# Nanobody variants against coiled-coil domain-containing protein 25

The target was coiled-coil domain-containing protein 25: MVFYFTSNVVPSVYTIYMGKDKYENEDLIKYGWPEDIWFHVDKLSSAHVYLRLHKGQTVDDVPKEVLIDCAHLVKANSIQGCKMNNVNVVYTPWTNLKKTADMDVGQIGFHRQKDVFPFQR

The starting nanobody, numbered sequentially rather than by an antibody scheme, was: EVQLVESGGGVVQPGRSLRLSCAASGFTFKDSIMHWVRQAPGKGLEWIGNILLETIRAYNPSLKSLVTISRDDSTNTLYLQMNSLRAEDTAIYYCAKRQPGAMGGGGPDSLDYWGKGTLVTVSS

Predicted complex (target, then binder):
């Protein structure tokens, strides 16, 4: 079951959603929306967290406070990452995610590496 | 040791509101996703919702118009506000959490630590 969260850290409330296991994460990769931003702990296992942008926004328009909330959520859902004082989180548009037939469950690539953005939290 | 202690239950008339509290200790409360779950007499466990930080919330869609989850990280307290209570809201209400970092669904089978619960009886 996919979890839907809201963040009210800014007045224009954002919707966030997350898969509960690696198999649900595969479904979210397949059925995402072009306006979704994917968040993941870099180089460690974690949930896949998606931020639904407001109409007309791009990844560059996301308020810093909302990025912080998404980073906390994905960190809280990482077995190793939640124990670290600082963790690198990466985020990218859903449209940049690349899943090929030779990848295992839980593996993900990117069409353009330059569109994968770091965020430390 | 993780401890979760619910309070605020009791007998309440239909149409009234009630706020439940959960006092937490033995872990870093502000970093934890906290959950509310209820169990009506003779029924299974029903997930109500969760909260991370004071800003990130998820609710059971069937309940989201009826409840509000909040927390006060300075007092390590989780709250459940329930409005316009009805007889079907009679249940034992639990606060709960997962082990740190476990990928968490909202279902009761995903929660590792539970309080003893507080009984809410909605009766005229």
């Amino acid at each position: 079951m996919v979890f839907y969260f809201t963040s009210n850290v800014v007045p224009s409330v954002y919707t966030i959603y997350m898969g509960k296991d690696k198999y649900e994460n595969e479904d979210l990769i397949k059925y995402g929306w072009p306006e979704d931003i994917w968040f993941h702990v870099d180089k460690l296992s974690s949930a896949h967290v998606y931020l639904r942008l407001h109409k007309g926004q791009t990844v560059d328009d996301v308020p810093k406070e909302v990025l912080i909330d998404c980073a906390h959520l994905v960190k809280a859902n990482s077995i190793q990452g939640c124990k670290m004082n600082n963790v690198n989180v990466v985020y990218t548009p859903w449209t940049n995610l690349k899943k090929t037939a030779d990848m295992d469950v839980g593996q993900i690539g990117f069409h353009r590496q330059k569109d994968v953005f770091p965020f430390q939290r | 040791e993780v401890q979760l202690v619910e309070s605020g239950g009791g007998v309440v008339q239909p149409g009234r509101s009630l706020r439940l509290s959960c006092a937490a200790s033995g872990f870093t409360f502000k970093d934890s996703i906290m959950h509310w779950v209820r169990q009506a007499p003779g029924k299974g466990l029903e997930w109500i919702g969760n909260i991370l930080l004071e800003t990130i919330r998820a609710y059971n869609p069937s309940l989201k118009s009826l409840v509000t989850i909040s927390r006060d990280d300075s007092t390590n307290t989780l709250y459940l506000q329930m409005n316009s209570l009805r007889a079907e809201d009679t249940a034992i209400y639990y606060c709960a959490k997962r082990q740190p970092g476990a990928m968490g669904g909202g279902g009761p089978d995903s929660l590792d630590y539970w309080g003893k619960g507080t009984l809410v009886t909605v009766s005229s």

All structures and binding outcomes described here were predicted by computation, and none was measured in an experiment.

Trial 1. The binder mutations R57K in CDR2 and G101Q in CDR3 were made together, and predicted affinity fell. R57 had formed a backbone hydrogen bond with target T6, while G101 had lain lightly against target A76 to I79 and C82. The variant could not be placed reliably on the target. Lysine can make the same backbone bond, so crowding by glutamine was plausible, but neither mutation was tested alone.

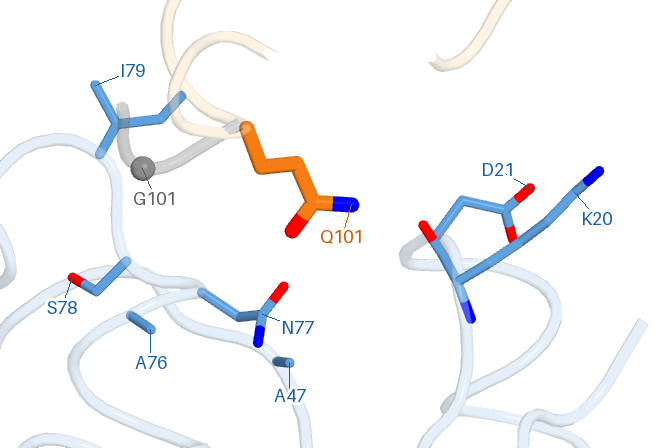
G101Q laid onto the earlier pose, with the old residue in gray, the new one in orange and target residues, including A76 to I79, in blue. Throughout, dashed lines are the polar contacts of just the one model drawn; the text follows the consensus of the predictions, so the two can differ.

Trial 2. With A58L in CDR2, predicted binding was much weaker than for the start, which remained the working design. The alanine had rested against F5 on a target strand, and the leucine variant had no dependable pose. Both residues are nonpolar, so the likely difficulty was fitting a larger side chain into a space suited to a methyl group.

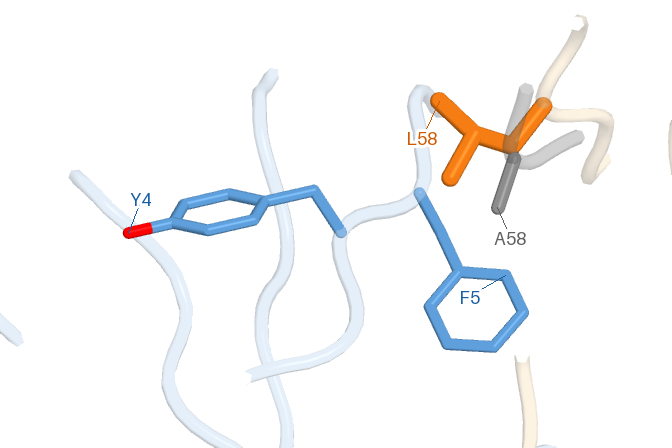
A58L beside target Y4 and F5.

Trial 3. G101W was tried alone, and predicted binding was reduced. Glycine had only grazed the target around N77 and I79, and the variant's placement was uncertain. A light contact need not mean spare room: the indole ring may have crowded this surface, or CDR3 may have needed glycine's flexibility.

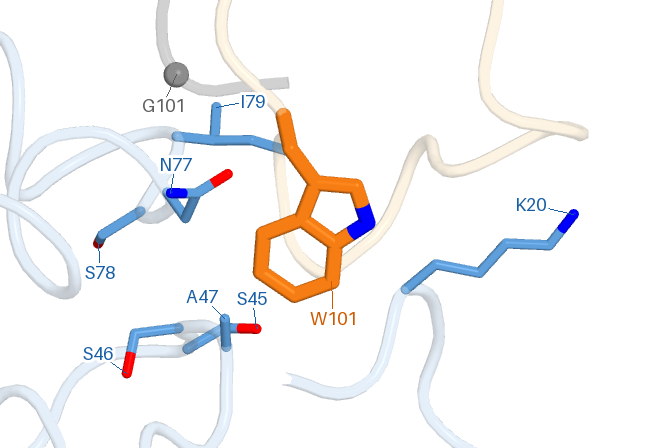
G101W laid onto the earlier pose, near target K20, S45 to A47 and N77 to I79.

Trial 4. I56N in CDR2 was predicted to destabilize the complex greatly. Isoleucine had touched both F5 on the target strand and D69 on a target helix. No reliable arrangement emerged for the variant. Asparagine is similar in size but polar, so it probably could not replace the hydrophobic packing between strand and helix.

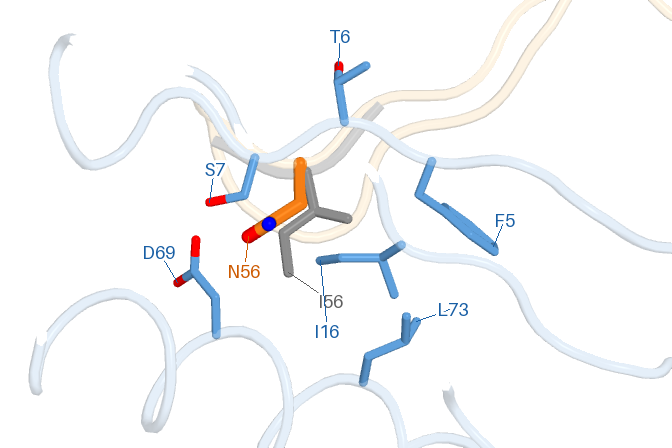
I56N laid onto the earlier pose, among target F5, S7, D69 and L73.

Trial 5. R57T raised predicted affinity, and the variant became the working design. Threonine kept the backbone pairing with target T6 and added a side-chain hydrogen bond to the same residue. Its hydroxyl sits close to the main chain, which probably suited two backbones lying side by side. Elsewhere, binder M103 left target K20 and D21 and gained contact with S46.

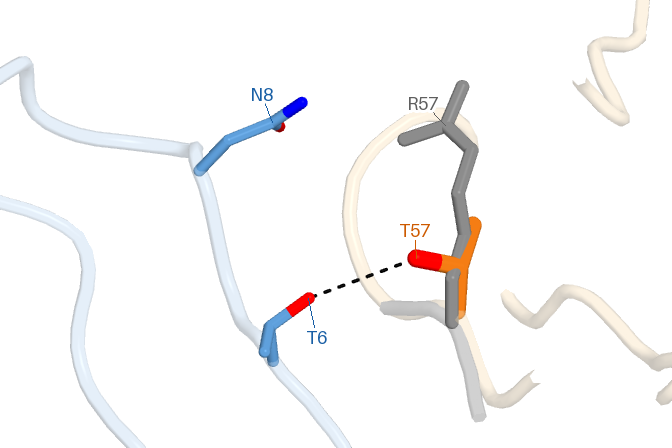
R57T beside target T6 and N8.

Trial 6. After T55H in CDR2, predicted affinity fell sharply. T55 had paired its backbone with that of target N8, leaned on target V9 and hydrogen-bonded to target D69. The variant gave no trustworthy pose. Histidine can also form hydrogen bonds, but its ring probably could not match the geometry of threonine's compact hydroxyl and methyl groups.

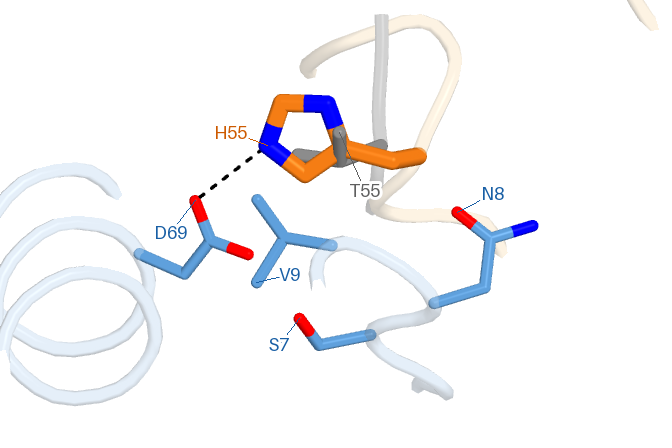
T55H with target S7, N8, V9 and D69.

Trial 7. The variant carrying T55L and A58I was expected to be a much weaker binder. Its contacts could not be established, but leucine lacked the hydroxyl that T55 had offered target D69, and isoleucine added bulk beside target F5. Either could have been responsible, since single mutations at both positions had already been costly.

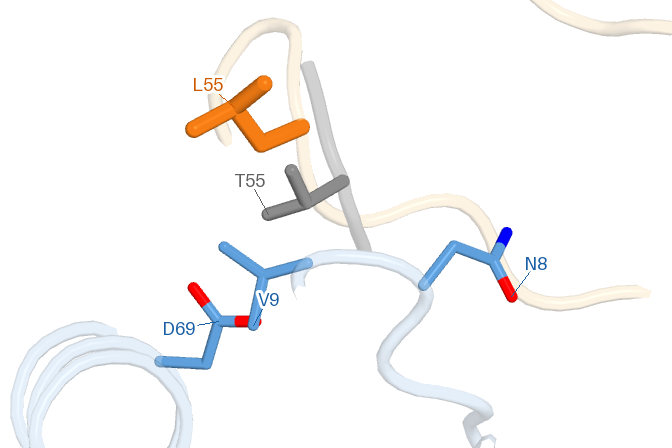
T55L near target N8, V9 and D69.

Trial 8. N50Y and E54Y put two tyrosines into CDR2, and predicted binding was greatly reduced. N50 had made only glancing contact with target F5, as had E54 with target N8. The large rings may have obstructed the close approach of CDR2, although without a reliable pose or separate mutations the cause stayed open.

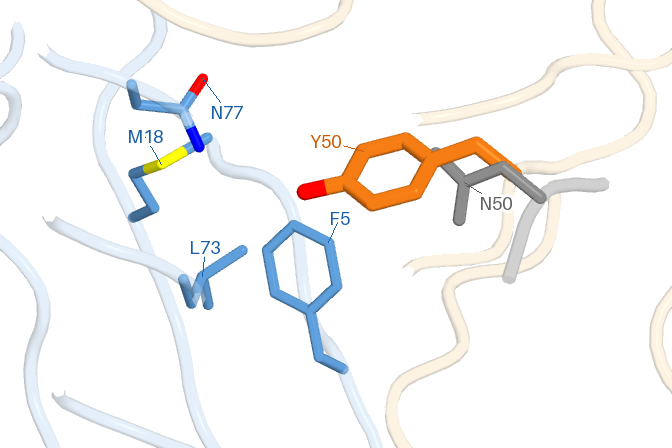
N50Y among target F5, M18, L73 and N77.

Trial 9. I33P in CDR1 made predicted binding much weaker. Isoleucine had lain against A76 on the target helix, and the variant could not be positioned with confidence. Proline has less reach, lacks a backbone NH and restricts the main chain, so it may have disturbed both this contact and the binder's local shape.

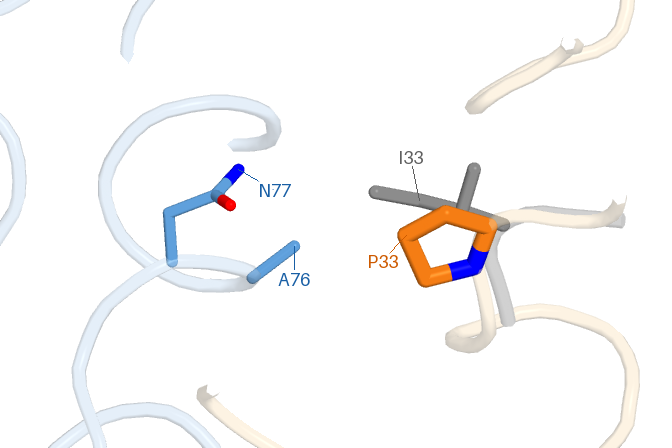
I33P beside target A76 and N77.

Trial 10. With G101M, predicted affinity dropped steeply. In the working design, G101 now shared a backbone hydrogen bond with target I79, an approach that a side chain might have prevented. The variant's pose was unresolved. Flexible methionine and rigid tryptophan had both lost to glycine, suggesting a need for glycine's small size or backbone freedom.

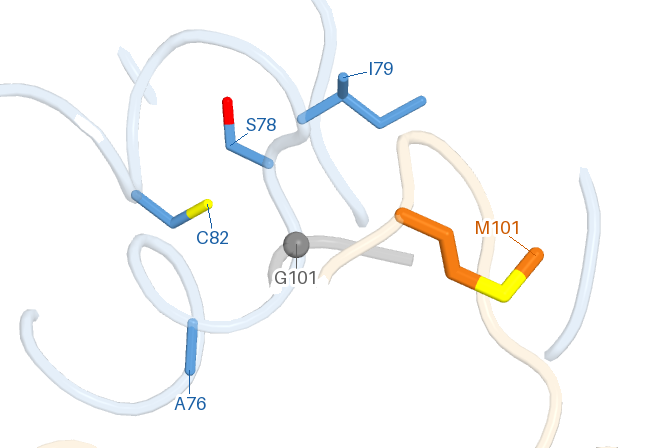
G101M laid onto the earlier pose, near target A76, S78, I79 and C82.

Trial 11. Together, L52V and I56H in CDR2 were predicted to destabilize the complex severely. L52 had pressed against target H72 and L73, and I56 against target F5 and D69. No dependable model of the new contacts emerged. Valine's shorter reach and histidine's polar ring could each have spoiled this packing.

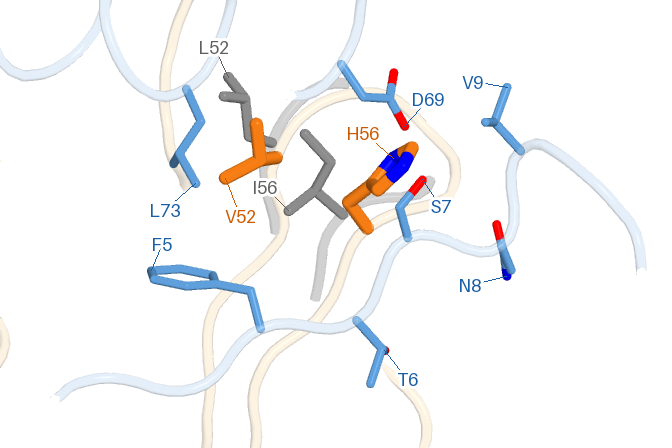
I56H and L52V laid onto the earlier pose, with target F5 to V9, D69 and L73.

Trial 12. L52P was expected to give a weaker binder. Proline kept contact with target L73 but traded target H72 for F5, and binder T57 lost its side-chain hydrogen bond to target T6. Binder W47, L53 and I56 gained packing against target F3, D69 and S7, respectively. These gains apparently did not offset the losses or the constraint that proline placed on CDR2.

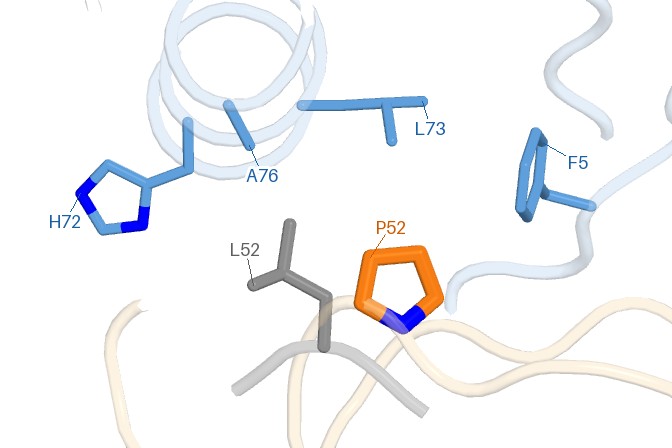
L52P among target F5, H72, L73 and A76.

Trial 13. L53G in CDR2 was combined with G105F in CDR3, and predicted binding was greatly improved. Both entered the working design. Position 53 gave up most of its contact with target H72, whereas position 105, previously just brushing target F3 and K20, now set a phenyl ring against F3. Binder N50 and framework W47 also closed onto F3, and binder L52 reached target A76. An aromatic cluster around F3 was an appealing explanation, but removing the leucine may also have let CDR2 settle, and the two effects were not separated.

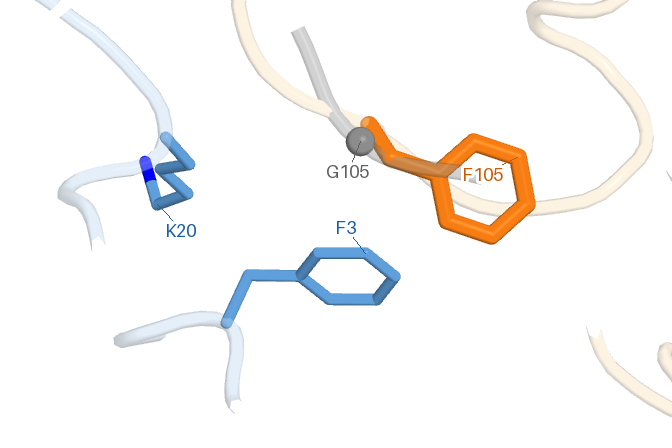
G105F with target F3 and K20.

Trial 14. Predicted binding was much weaker with T57L and the CDR3 mutation M103H. Leucine retained the backbone bond to target T6 but had no hydroxyl for the side-chain bond. M103 had fitted against target S46, A47 and N77, whereas histidine only skimmed K20, S46 and A47. Binder W47, N50 and A58 also came away from target F3. New hydrogen bonds from binder D31 to target H72 and binder T55 to target N8, and packing of binder F105 on target K20, evidently did not compensate. Each mutation's share was unknown.

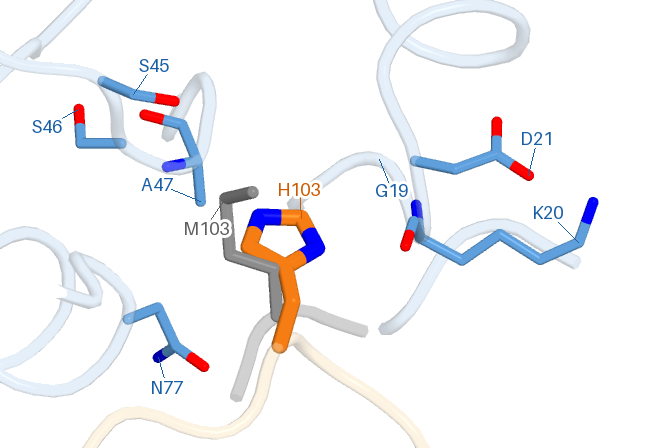
M103H near target K20, S46, A47 and N77.

Trial 15. I33L and G101P together lowered predicted affinity. Unlike isoleucine, leucine did not sit against target A76 and only grazed target F5 and N77. Of glycine's light contacts, proline kept just the one with target I79. Binder N50 and A58 lost their packing on target F3, although binder D31 gained a hydrogen bond to target H72. Altered branching at 33 or a stiffer CDR3 could have shifted the binder.

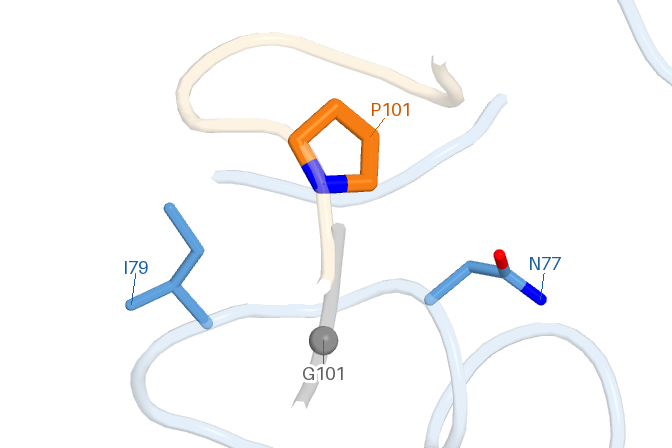
G101P near target N77 and I79, with the earlier binder laid onto the new pose.

Trial 16. I56R reduced predicted binding drastically. Isoleucine had still been lodged against target F5 and D69, and the variant had no reliable placement. Arginine could in principle have formed a salt bridge with D69, but, as with asparagine, the result suggested that this site needed a compact nonpolar side chain despite the nearby charge.

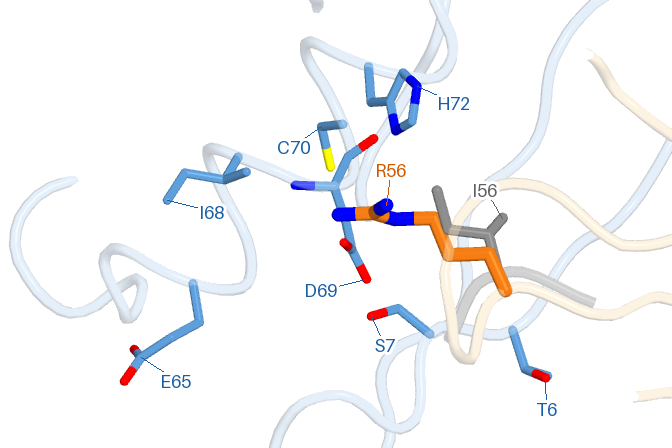
I56R laid onto the earlier pose, near target S7, E65, D69 and H72.

Trial 17. N50T was predicted to stabilize the complex and joined the working design. Both asparagine and threonine lay against target F3, so the contacts did not explain the gain. Threonine's methyl group may have been a better neighbor for the ring than a polar amide.

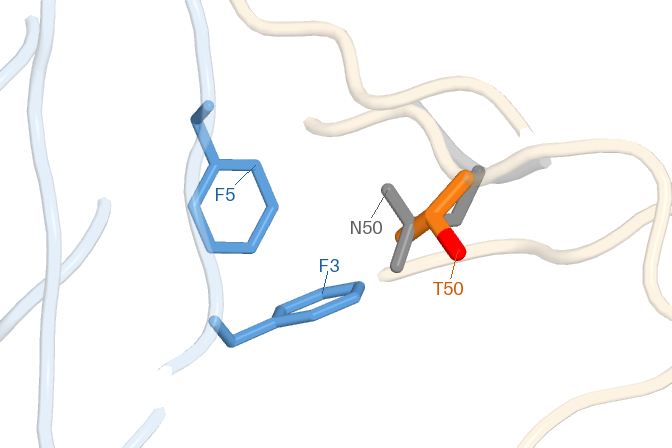
N50T beside target F3 and F5.

The best design carried N50T, L53G, R57T and G105F. It had a confidently modelled interface and was expected to be a much stronger binder than the start.

Its sequence was: EVQLVESGGGVVQPGRSLRLSCAASGFTFKDSIMHWVRQAPGKGLEWIGTILGETITAYNPSLKSLVTISRDDSTNTLYLQMNSLRAEDTAIYYCAKRQPGAMGFGGPDSLDYWGKGTLVTVSS

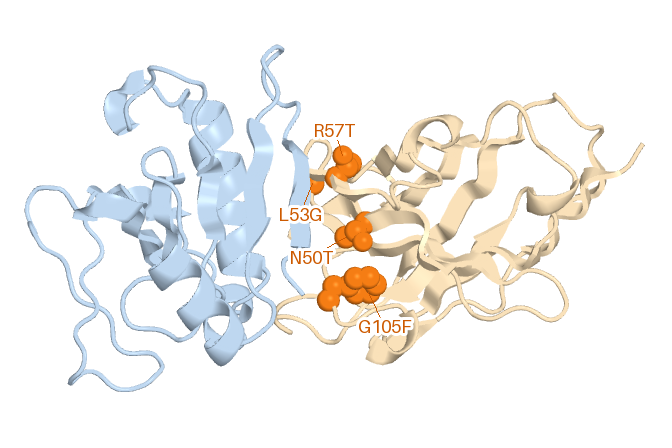
The whole final complex, with the target in pale blue, the binder in pale orange and side chains that differ from the start as orange spheres.

Against this target, the predictions favored a CDR2 that fitted closely between the target's F3 to V9 segment and its D69 to A76 helix. Threonine suited binder positions 55 and 57, combining backbone pairing to target N8 and T6 with short-range hydrogen bonds to D69 and T6. Nonpolar residues of particular shapes supplied the packing: I56 on target F5 and D69, L52 and I33 on the target helix, and the small A58 on target F3 and F5.

They also favored surrounding target F3 with binder W47, a compact T50 and an aromatic F105, the last tested only alongside G53. In CDR3, the preferred design kept glycine at 101, a flexible M103 against target S46, A47 and N77, and a backbone hydrogen bond from G104 to target N77. The predictions argued against extra bulk at binder positions 55, 58 and 101, polar or charged residues at 56, and proline at 33 or 52.